User: How does this starting nanobody sit on its target, a bacterial endoribonuclease L-PSP/chorismate mutase-like domain-containing protein?

Target: MAGHVPIYLGLVGRDLSVREGYDAARAACLSGLAAARVYLGSLDRIRAIAKLAVSLATPADFQEHPKVADGASELLLNLFGADLVPPRIVLGVSSIPLGMPVEVELVFEIEA

Starting nanobody: EVQVVESGGGLVQPGGSLRLSCAASGFSAGARNILMAWYRQAPGNQHERVAIIIEEGLTVYRDSVKGRFTISRDNAKNTGYLQMNSLKSEDTAVYYCATNQPDFGLRGDKFDYWGQGTQVTVSS

This is the structural model for those sequences.
């Protein structure tokens, strides 16, 4: 394994397939978890996921947002279980900075 | 066909250590993002997750094993490990390795592949 997160650019549904969008959402989620681990020292301090929001850069006629967002959701569900992961917010947007196809926002509840 | 095989279980005294291994094979060429977890089940209880690893450093542990158990993996060999230190009688269980199929799709949030289990007994 290359040891780095794959770089995806462009719109899901035009420049990237739904599968590539799924992979991008998973990679974005992994980056958020890695940042949390650096800040907290361990993911074990996470009590629950307080917010999961997935934004996708898509053409206006794209309609498979949930399948793309599953990349982030499935990872979190595997790690924390359904009881600790809230319903997600998923939106299509015209663009994301730097040409990124997916942005994932995570808010964590932390155990003291 | 994906196969998961655990090894390393046995009988140990309280305070002792064991290292479990989980060998996974049969994944598609180019498989990535494989999750590995250890579960355990004592008689009369439901199975419970002990630890999960996404990659080195991204791990989640059950509270009762934090600081005593360490999950790790060797991605080149598709092998996971559970180092169990400071073992207690309440750690007695059959330990199962679980992994997911690395395919895109409607796989849900559950592990697809499970080993047969390896017995860990902590007793005087």
């Amino acid at each position: 394994m290359a040891g780095h997160v794959p770089i995806y650019l462009g719109l899901v549904g035009r420049d990237l397939s739904v599968r590539e969008g799924y992979d991008a959402a998973r990679a974005a989620c992994l980056s958020g978890l890695a940042a949390a681990r650096v800040y907290l020292g361990s993911l074990d301090r996470i009590r629950a996921i307080a917010k999961l929001a997935v934004s996708l850069a898509t053409p206006a006629d794209f309609q498979e947002h949930p399948k793309v967002a599953d990349g982030a959701s499935e990872l979190l569900l595997n790690l924390f279980g359904a009881d600790l992961v809230p319903p997600r917010i998923v939106l299509g947007v015209s663009s994301i900075p730097l040409g990124m196809p997916v942005e994932v926002e995570l808010v964590f509840e932390i155990e003291a | 066909e994906v196969q998961v095989v655990e090894s390393g279980g046995g009988l140990v005294q309280p305070g002792g250590s064991l290292r479990l291994s989980c060998a996974a094979s049969g994944f598609s060429a180019g498989a990535r993002n494989i999750l590995m977890a250890w579960y355990r089940q004592a008689p009369g209880n439901q199975h419970e997750r002990v630890a999960i690893i996404i990659e080195e450093g991204l791990t989640v542990y059950r509270d009762s094993v934090k600081g005593r158990f360490t999950i790790s993996r060797d991605n080149a060999k598709n092998t996971g490990y559970l180092q169990m230190n400071s073992l207690k009688s309440e750690d007695t269980a059959v330990y199962y390795c679980a992994t997911n199929q690395p395919d895109f799709g409607l796989r849900g949030d559950k592990f697809d592949y499970w080993g047969q289990g390896t017995q860990v007994t902590v007793s005087s």

Expert: Its CDR2 residues Ile52, Ile54, Leu58 and Val60 cover a hydrophobic patch formed by target Leu30, Leu33, Leu43, Leu75, Leu79 and Phe80. In CDR1, Arg32 forms a salt bridge with target Asp23, Asn33 meets target Arg26, and Leu35 lies against target Asn78. Phe104 in CDR3 rests on target Val18, Arg19 and Tyr22. Numbering is sequential along each chain.

All structures and binding effects here are computed predictions, not experimental measurements.

User: With that as the reference, what do N33Q in CDR1 and D109F in CDR3 do?

Expert: They are expected to reduce affinity sharply. In the reference, binder Asn33 makes a backbone hydrogen bond to target Arg26, and binder Asp109 touches target Leu77. The candidate has no reliable modelled placement, so its contacts cannot explain the loss.

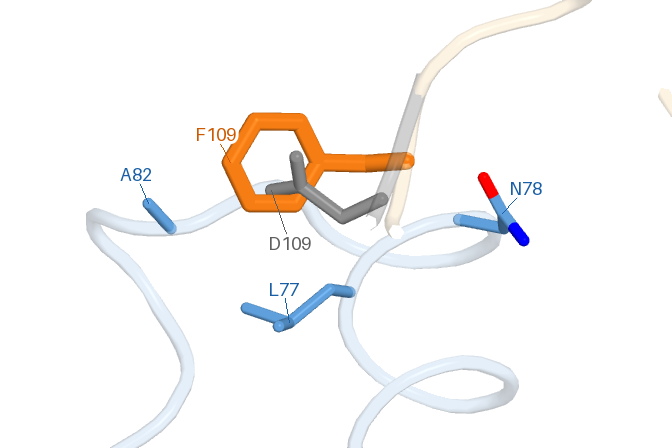
D109F beside target Leu77, Asn78 and Ala82, with the old side chain gray, the new one orange and target residues blue. In every panel, a dashed line is a polar contact in that particular model; only those that persist from model to model count as bonds in the text.

User: What about N33Y with the CDR3 replacements F104I and K110Y?

Expert: This candidate is expected to reduce affinity. Binder Tyr33 still touches target Arg26 but lacks the hydrogen bond. Binder Ile104 only grazes target Arg19, giving up the ring's broader packing, while position 110 stays marginal at target Asn78. Either lost interaction could matter.

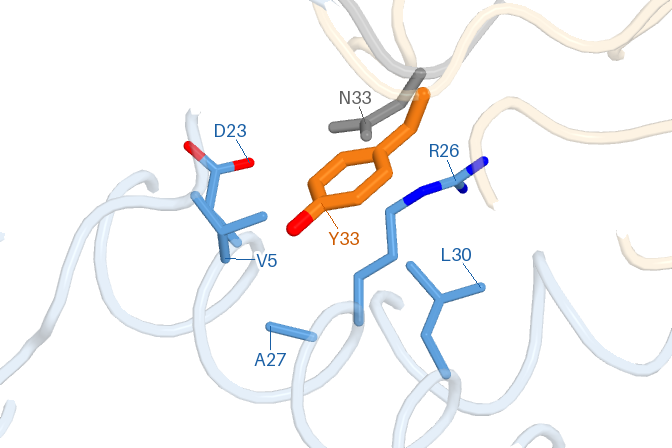
N33Y with target Asp23, Arg26 and Leu30.

User: And I52M in CDR2 with P102W in CDR3?

Expert: The pair is expected to reduce affinity. Binder Met52 adds target Asn78 to its Leu79 contact. Where proline hardly reached the target, binder Trp102 hydrogen-bonds to target Tyr22 and meets Arg26, Glu74 and Leu75. However, binder Leu58 loses target Arg37 and binder Val60 loses target Phe80, suggesting that the new contacts disturb how CDR2 sits.

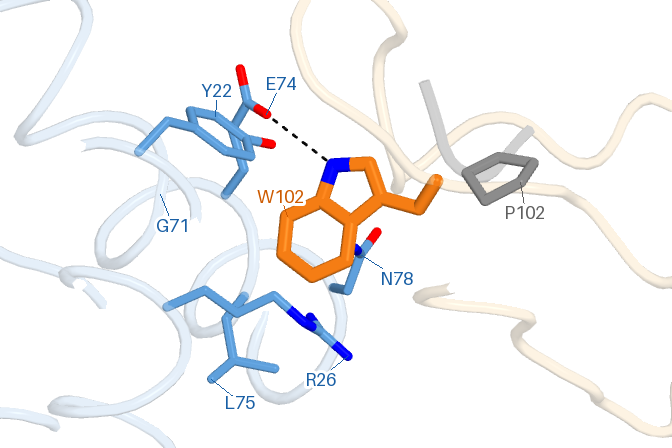
P102W among target Tyr22, Arg26, Glu74 and Leu75.

User: How do R32H, L35N and L58T fare?

Expert: A large reduction in affinity is expected. They replace the arginine paired with target Asp23 and two leucines, one against target Asn78 and one against target Leu33, Arg37 and Leu43. No dependable binding arrangement emerges, perhaps because charge pairing and nonpolar packing suffer together.

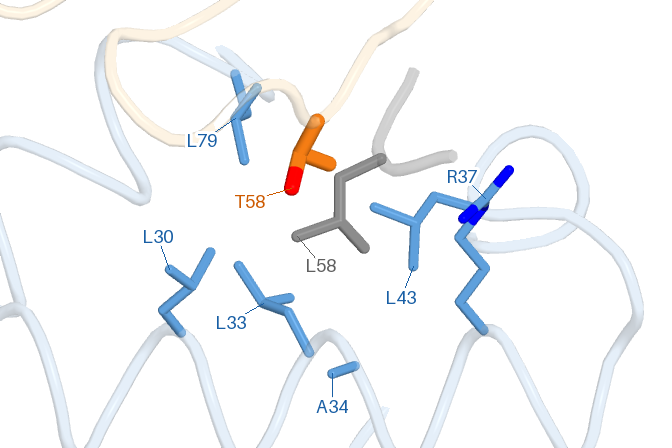
L58T near target Leu33, Arg37 and Leu43.

User: What happens with I54T and T59S in CDR2?

Expert: They are expected to enhance affinity, and both carry forward into the new reference. Binder Thr54 keeps target Leu79 but gives up isoleucine's contacts with target Leu30 and Leu75. Binder Ser59, like the threonine before it, only brushes target Leu43, and binder Tyr61 stops packing against target Asp44. Both new side chains are smaller, but the contacts do not explain the gain.

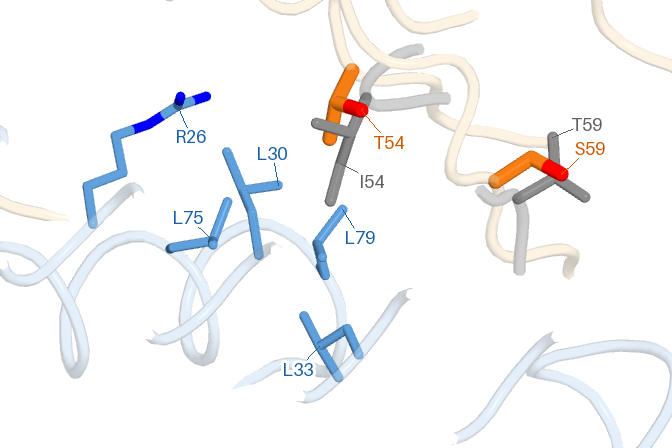
I54T and T59S with target Leu30, Leu75 and Leu79.

User: What of N33Q and L35S in CDR1, with E56Y in CDR2?

Expert: Together they are expected to reduce affinity. Binder Asn33 hydrogen-bonds to target Asp23 and Arg26 in this reference, whereas the longer Gln33 holds no lasting contact, and binder Arg32 loses its salt bridge. Binder Tyr56 stays on target Leu30. New interactions, including hydrogen bonds from binder Ser35 to target Arg26 and Asn78, apparently fail to compensate.

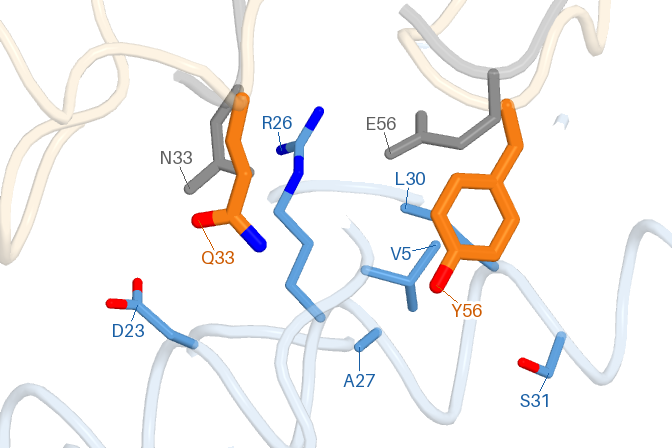
E56Y and N33Q near target Asp23, Arg26 and Leu30.

User: And R32K with L58N?

Expert: These are expected to reduce affinity greatly. Binder Lys32 keeps the salt bridge to target Asp23, but loses a hydrogen bond to target Tyr8 and sits near the likewise positive target Arg19. Binder Asn58 hydrogen-bonds to target Arg37 but leaves target Leu33. Repulsion and a polar group on a hydrophobic patch may both contribute.

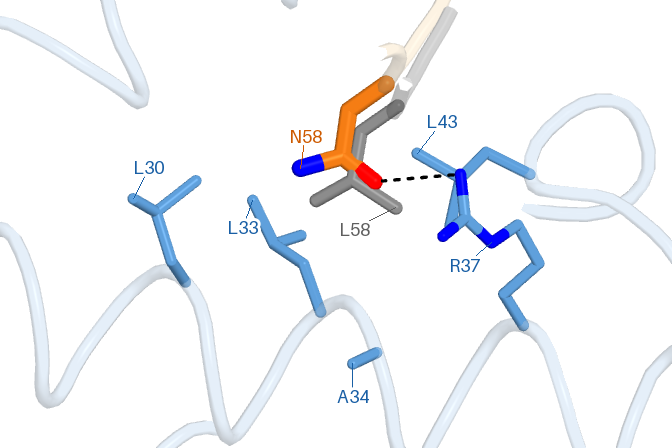
L58N beside target Leu33, Arg37 and Leu43.

User: What do L106E and R107G do in CDR3?

Expert: Predicted affinity is about the same, so the reference stays. Binder position 106 skims target Glu74 either way. Binder Gly107 trades arginine's packing against that glutamate for a backbone hydrogen bond, and binder Gly108 gains one to target Asn78. Neither original side chain seems essential.

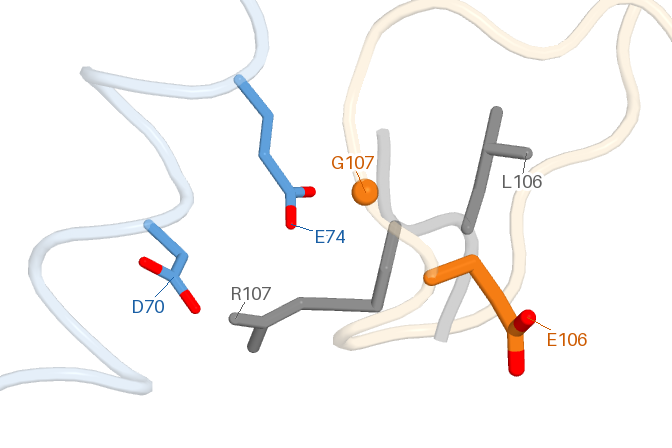
L106E and R107G with target Asp70 and Glu74.

User: How about L35N, S59G and D109N, one in each CDR?

Expert: The expected effect is a steep reduction in affinity, with no trustworthy placement on the target. Binder Ser59 and Asp109 make only glancing contacts in the reference, while binder Leu35 packs against target Asn78. That makes L35N a plausible cause, though it is not isolated.

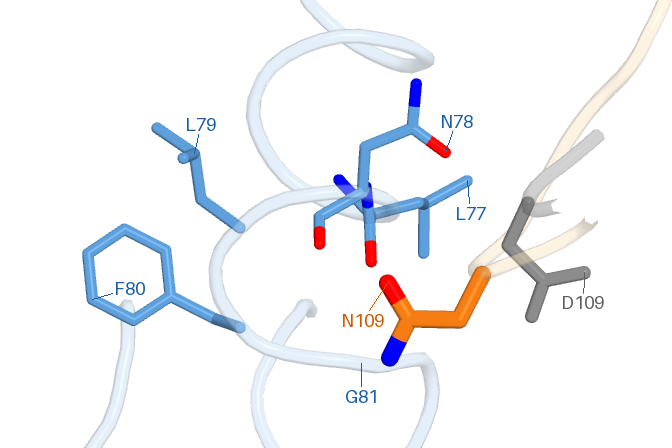
D109N near target Leu77, Asn78 and Leu79.

User: What follows from F104Y and L106D?

Expert: Affinity is expected to be essentially unchanged, and neither is kept. Binder Tyr104 preserves phenylalanine's packing against target Arg19 and Tyr22, suggesting that either ring suits the site. Binder Asp106 and Asp109 gain backbone hydrogen bonds to target Glu74 and Asn78, respectively, without evident benefit.

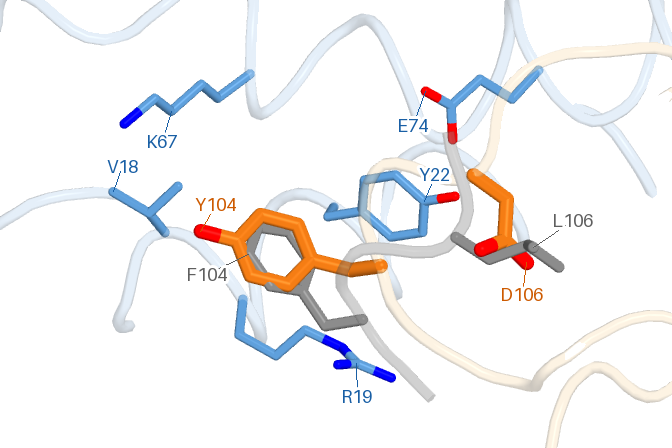
F104Y and L106D with target Arg19, Tyr22 and Glu74.

User: And P102G with L106P?

Expert: No appreciable change in affinity is expected, so the reference holds. Binder position 102 has no persistent contact as proline or glycine. Binder Pro106 rests against target Asn78, where leucine only grazed target Glu74. This part of CDR3 appears fairly tolerant.

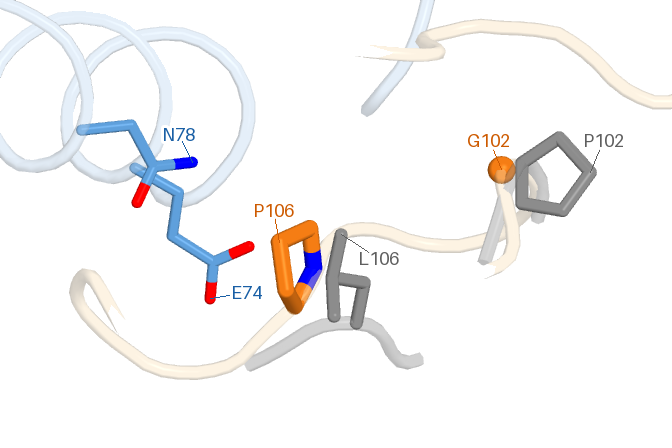
L106P and P102G with target Glu74 and Asn78.

User: What about N33D, I52L and E56R?

Expert: This combination is expected to reduce affinity substantially. Binder Asp33 exchanges asparagine's hydrogen bonds for a salt bridge with target Arg26, and binder Arg56 remains on target Leu30. Binder Leu52 shifts from target Leu79 to Asn78, and binder Thr54 also loses target Leu79. Uncovering that leucine may be costly, as may the charge reversal at 56.

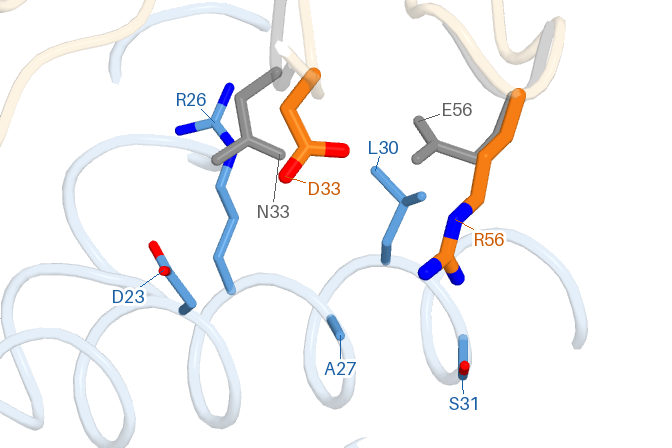
E56R and N33D near target Asp23, Arg26 and Leu30.

User: How do V60F in CDR2 and R107Y in CDR3 compare?

Expert: They are expected to reduce affinity. Binder Phe60 keeps valine's contacts with target Leu79 and Phe80 and adds Leu43. Binder Tyr107 spreads beyond target Glu74 to Asp70, Ser73 and Leu77. These broader contacts do not explain the loss, although the rings may fit awkwardly.

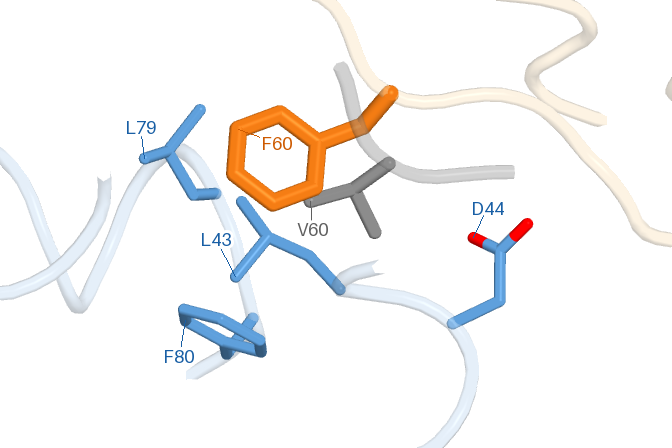
V60F among target Leu43, Leu79 and Phe80.

User: And E56D, S59T and V60G, all in CDR2?

Expert: Greatly reduced affinity is expected, and the binding arrangement becomes uncertain. In the reference, binder Glu56 lies on target Leu30, and binder Val60 covers target Leu79 and Phe80. Glycine has no side chain to cover that pair, which could account for part of the drop.

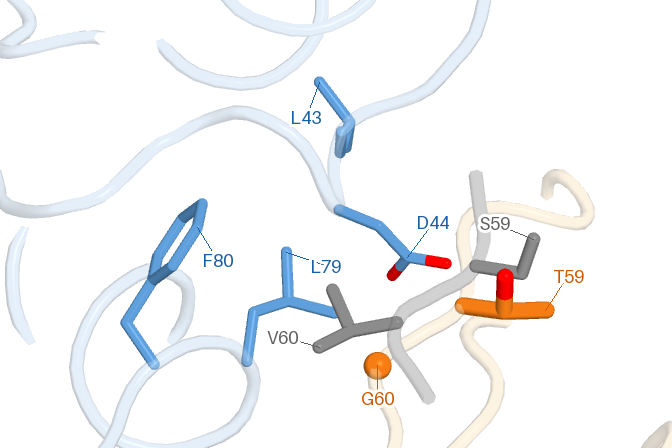
V60G and S59T with target Leu43, Asp44, Leu79 and Phe80.

User: What do G57V, L58D and D109S give?

Expert: They are expected to reduce affinity severely. Binder Gly57 in CDR2 normally makes a backbone hydrogen bond to target Arg37, next to the hydrophobic contacts of binder Leu58. Valine may strain that backbone, and aspartate would bring charge toward target Leu33 and Leu43. The candidate cannot be placed reliably enough to tell.

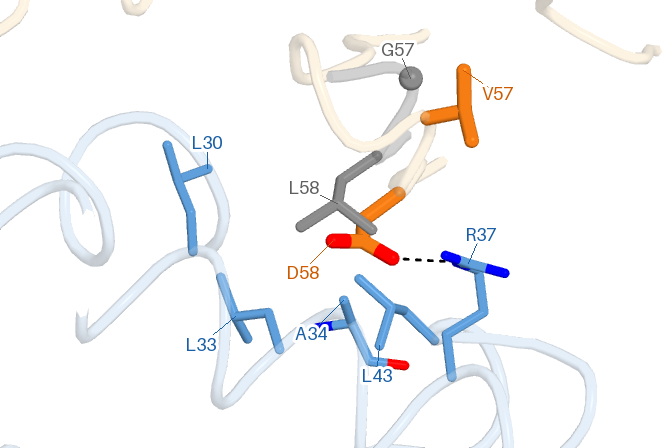
L58D and G57V near target Leu33, Arg37 and Leu43.

User: What about L58W with F104Q and G108V in CDR3?

Expert: Reduced affinity is the expectation. Binder Trp58 extends leucine's contacts to target Leu30 and Ala34, and binder Val108 settles against target Glu74 and Leu77. But binder Gln104 lets go of target Arg19 and Tyr22, and binder Thr54 leaves target Leu79. Losing the ring at 104 may outweigh the added packing.

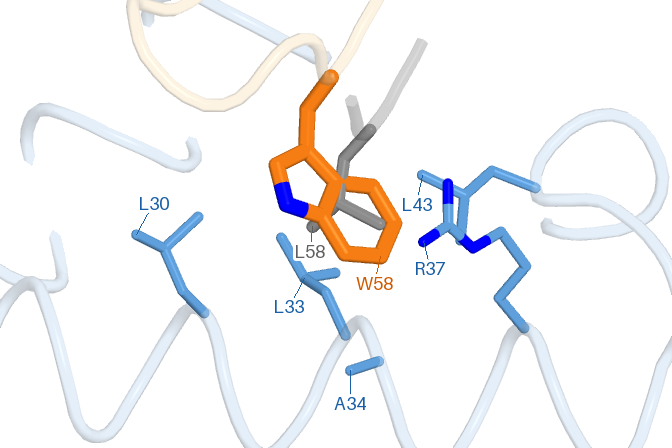
L58W among target Leu30, Leu33, Ala34, Arg37 and Leu43.

User: How do N33Y, S59T and the CDR3 replacement D103G fare?

Expert: This candidate is expected to reduce affinity. Binder Tyr33 touches target Asp23 and Arg26 but hydrogen-bonds only to the aspartate, whereas asparagine bonds to both. Binder positions 59 and 103 remain peripheral, so the missing bond is a plausible cause.

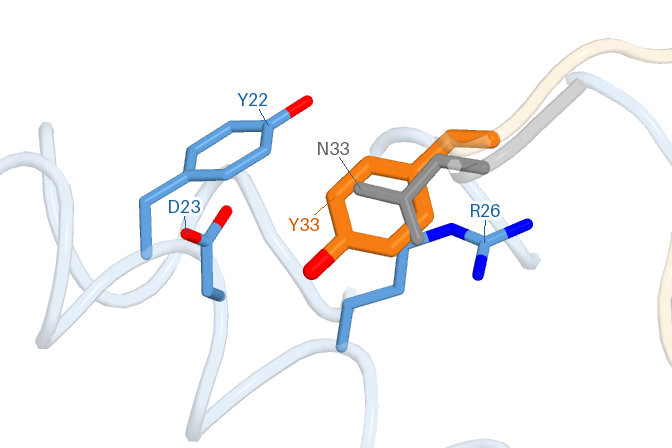
N33Y beside target Tyr22, Asp23 and Arg26.

User: And L58I, D103T and G108A?

Expert: These are expected to enhance affinity, and all three enter the reference. Binder Ile58 keeps target Leu33 and shifts from target Arg37 and Leu43 to Leu30 and Ala34. Binder Thr103 has no stable contact, and binder Ala108 only brushes target Asn78. Binder Asp109 gains a backbone hydrogen bond to that asparagine, while binder Thr54 loses target Leu79. Isoleucine may fit the helix surface better, but no single replacement can take the credit.

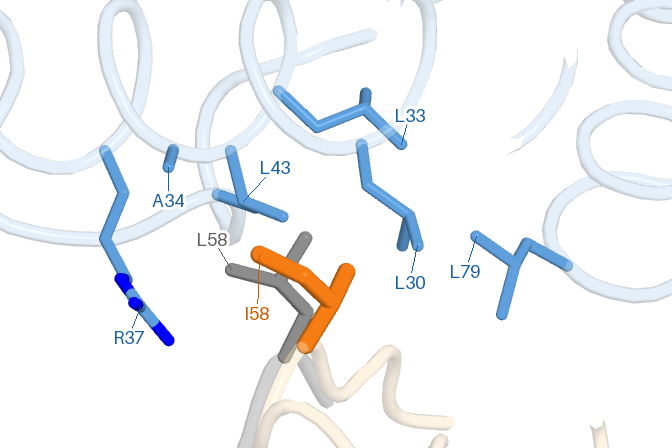
L58I among target Leu30, Leu33 and Ala34.

User: Which candidate ranks highest overall?

Expert: The one carrying I54T, L58I, T59S, D103T and G108A. Together these are expected to enhance affinity greatly over the start, and the interface is modelled with confidence.

Final nanobody: EVQVVESGGGLVQPGGSLRLSCAASGFSAGARNILMAWYRQAPGNQHERVAIITEEGISVYRDSVKGRFTISRDNAKNTGYLQMNSLKSEDTAVYYCATNQPTFGLRADKFDYWGQGTQVTVSS

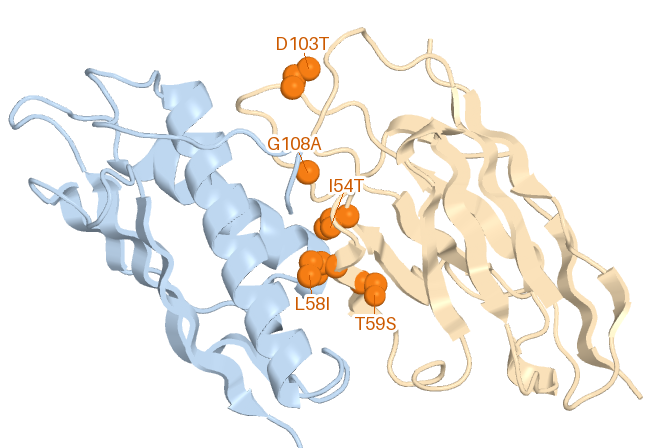
The whole final complex, with the target pale blue, the binder pale orange and side chains that differ from the start as orange spheres.

User: What does this target want from a binder?

Expert: The predictions favor medium-sized aliphatic side chains in CDR2: Ile52 and Val60 over the target's Leu79 and Phe80 patch, and Ile58 against target Leu30, Leu33 and Ala34. Binder Thr54 and Glu56 also cover target Leu30.

Around that core, they favor matched polar partners. Binder Arg32 pairs with target Asp23, binder Asn33 and Glu56 with target Arg26, and the backbone of binder Gly57 with target Arg37. Framework Arg49 hydrogen-bonds to the target backbone at Asn78 and Leu79, as framework Lys66 does at target Asp44. Binder Leu35 and the backbone of binder Asp109 hold target Asn78, and an aromatic ring at binder position 104 suits target Arg19 and Tyr22.

Because replacements come in groups, individual effects remain inferences. With that limit, the predictions argue against replacing binder Arg32, Asn33 or Ile52, putting polar residues at 35 or 58, making position 60 much larger or smaller, or removing the ring at 104. Position 106 appears permissive, but adding bulky rings simply to touch more of the target is not favored.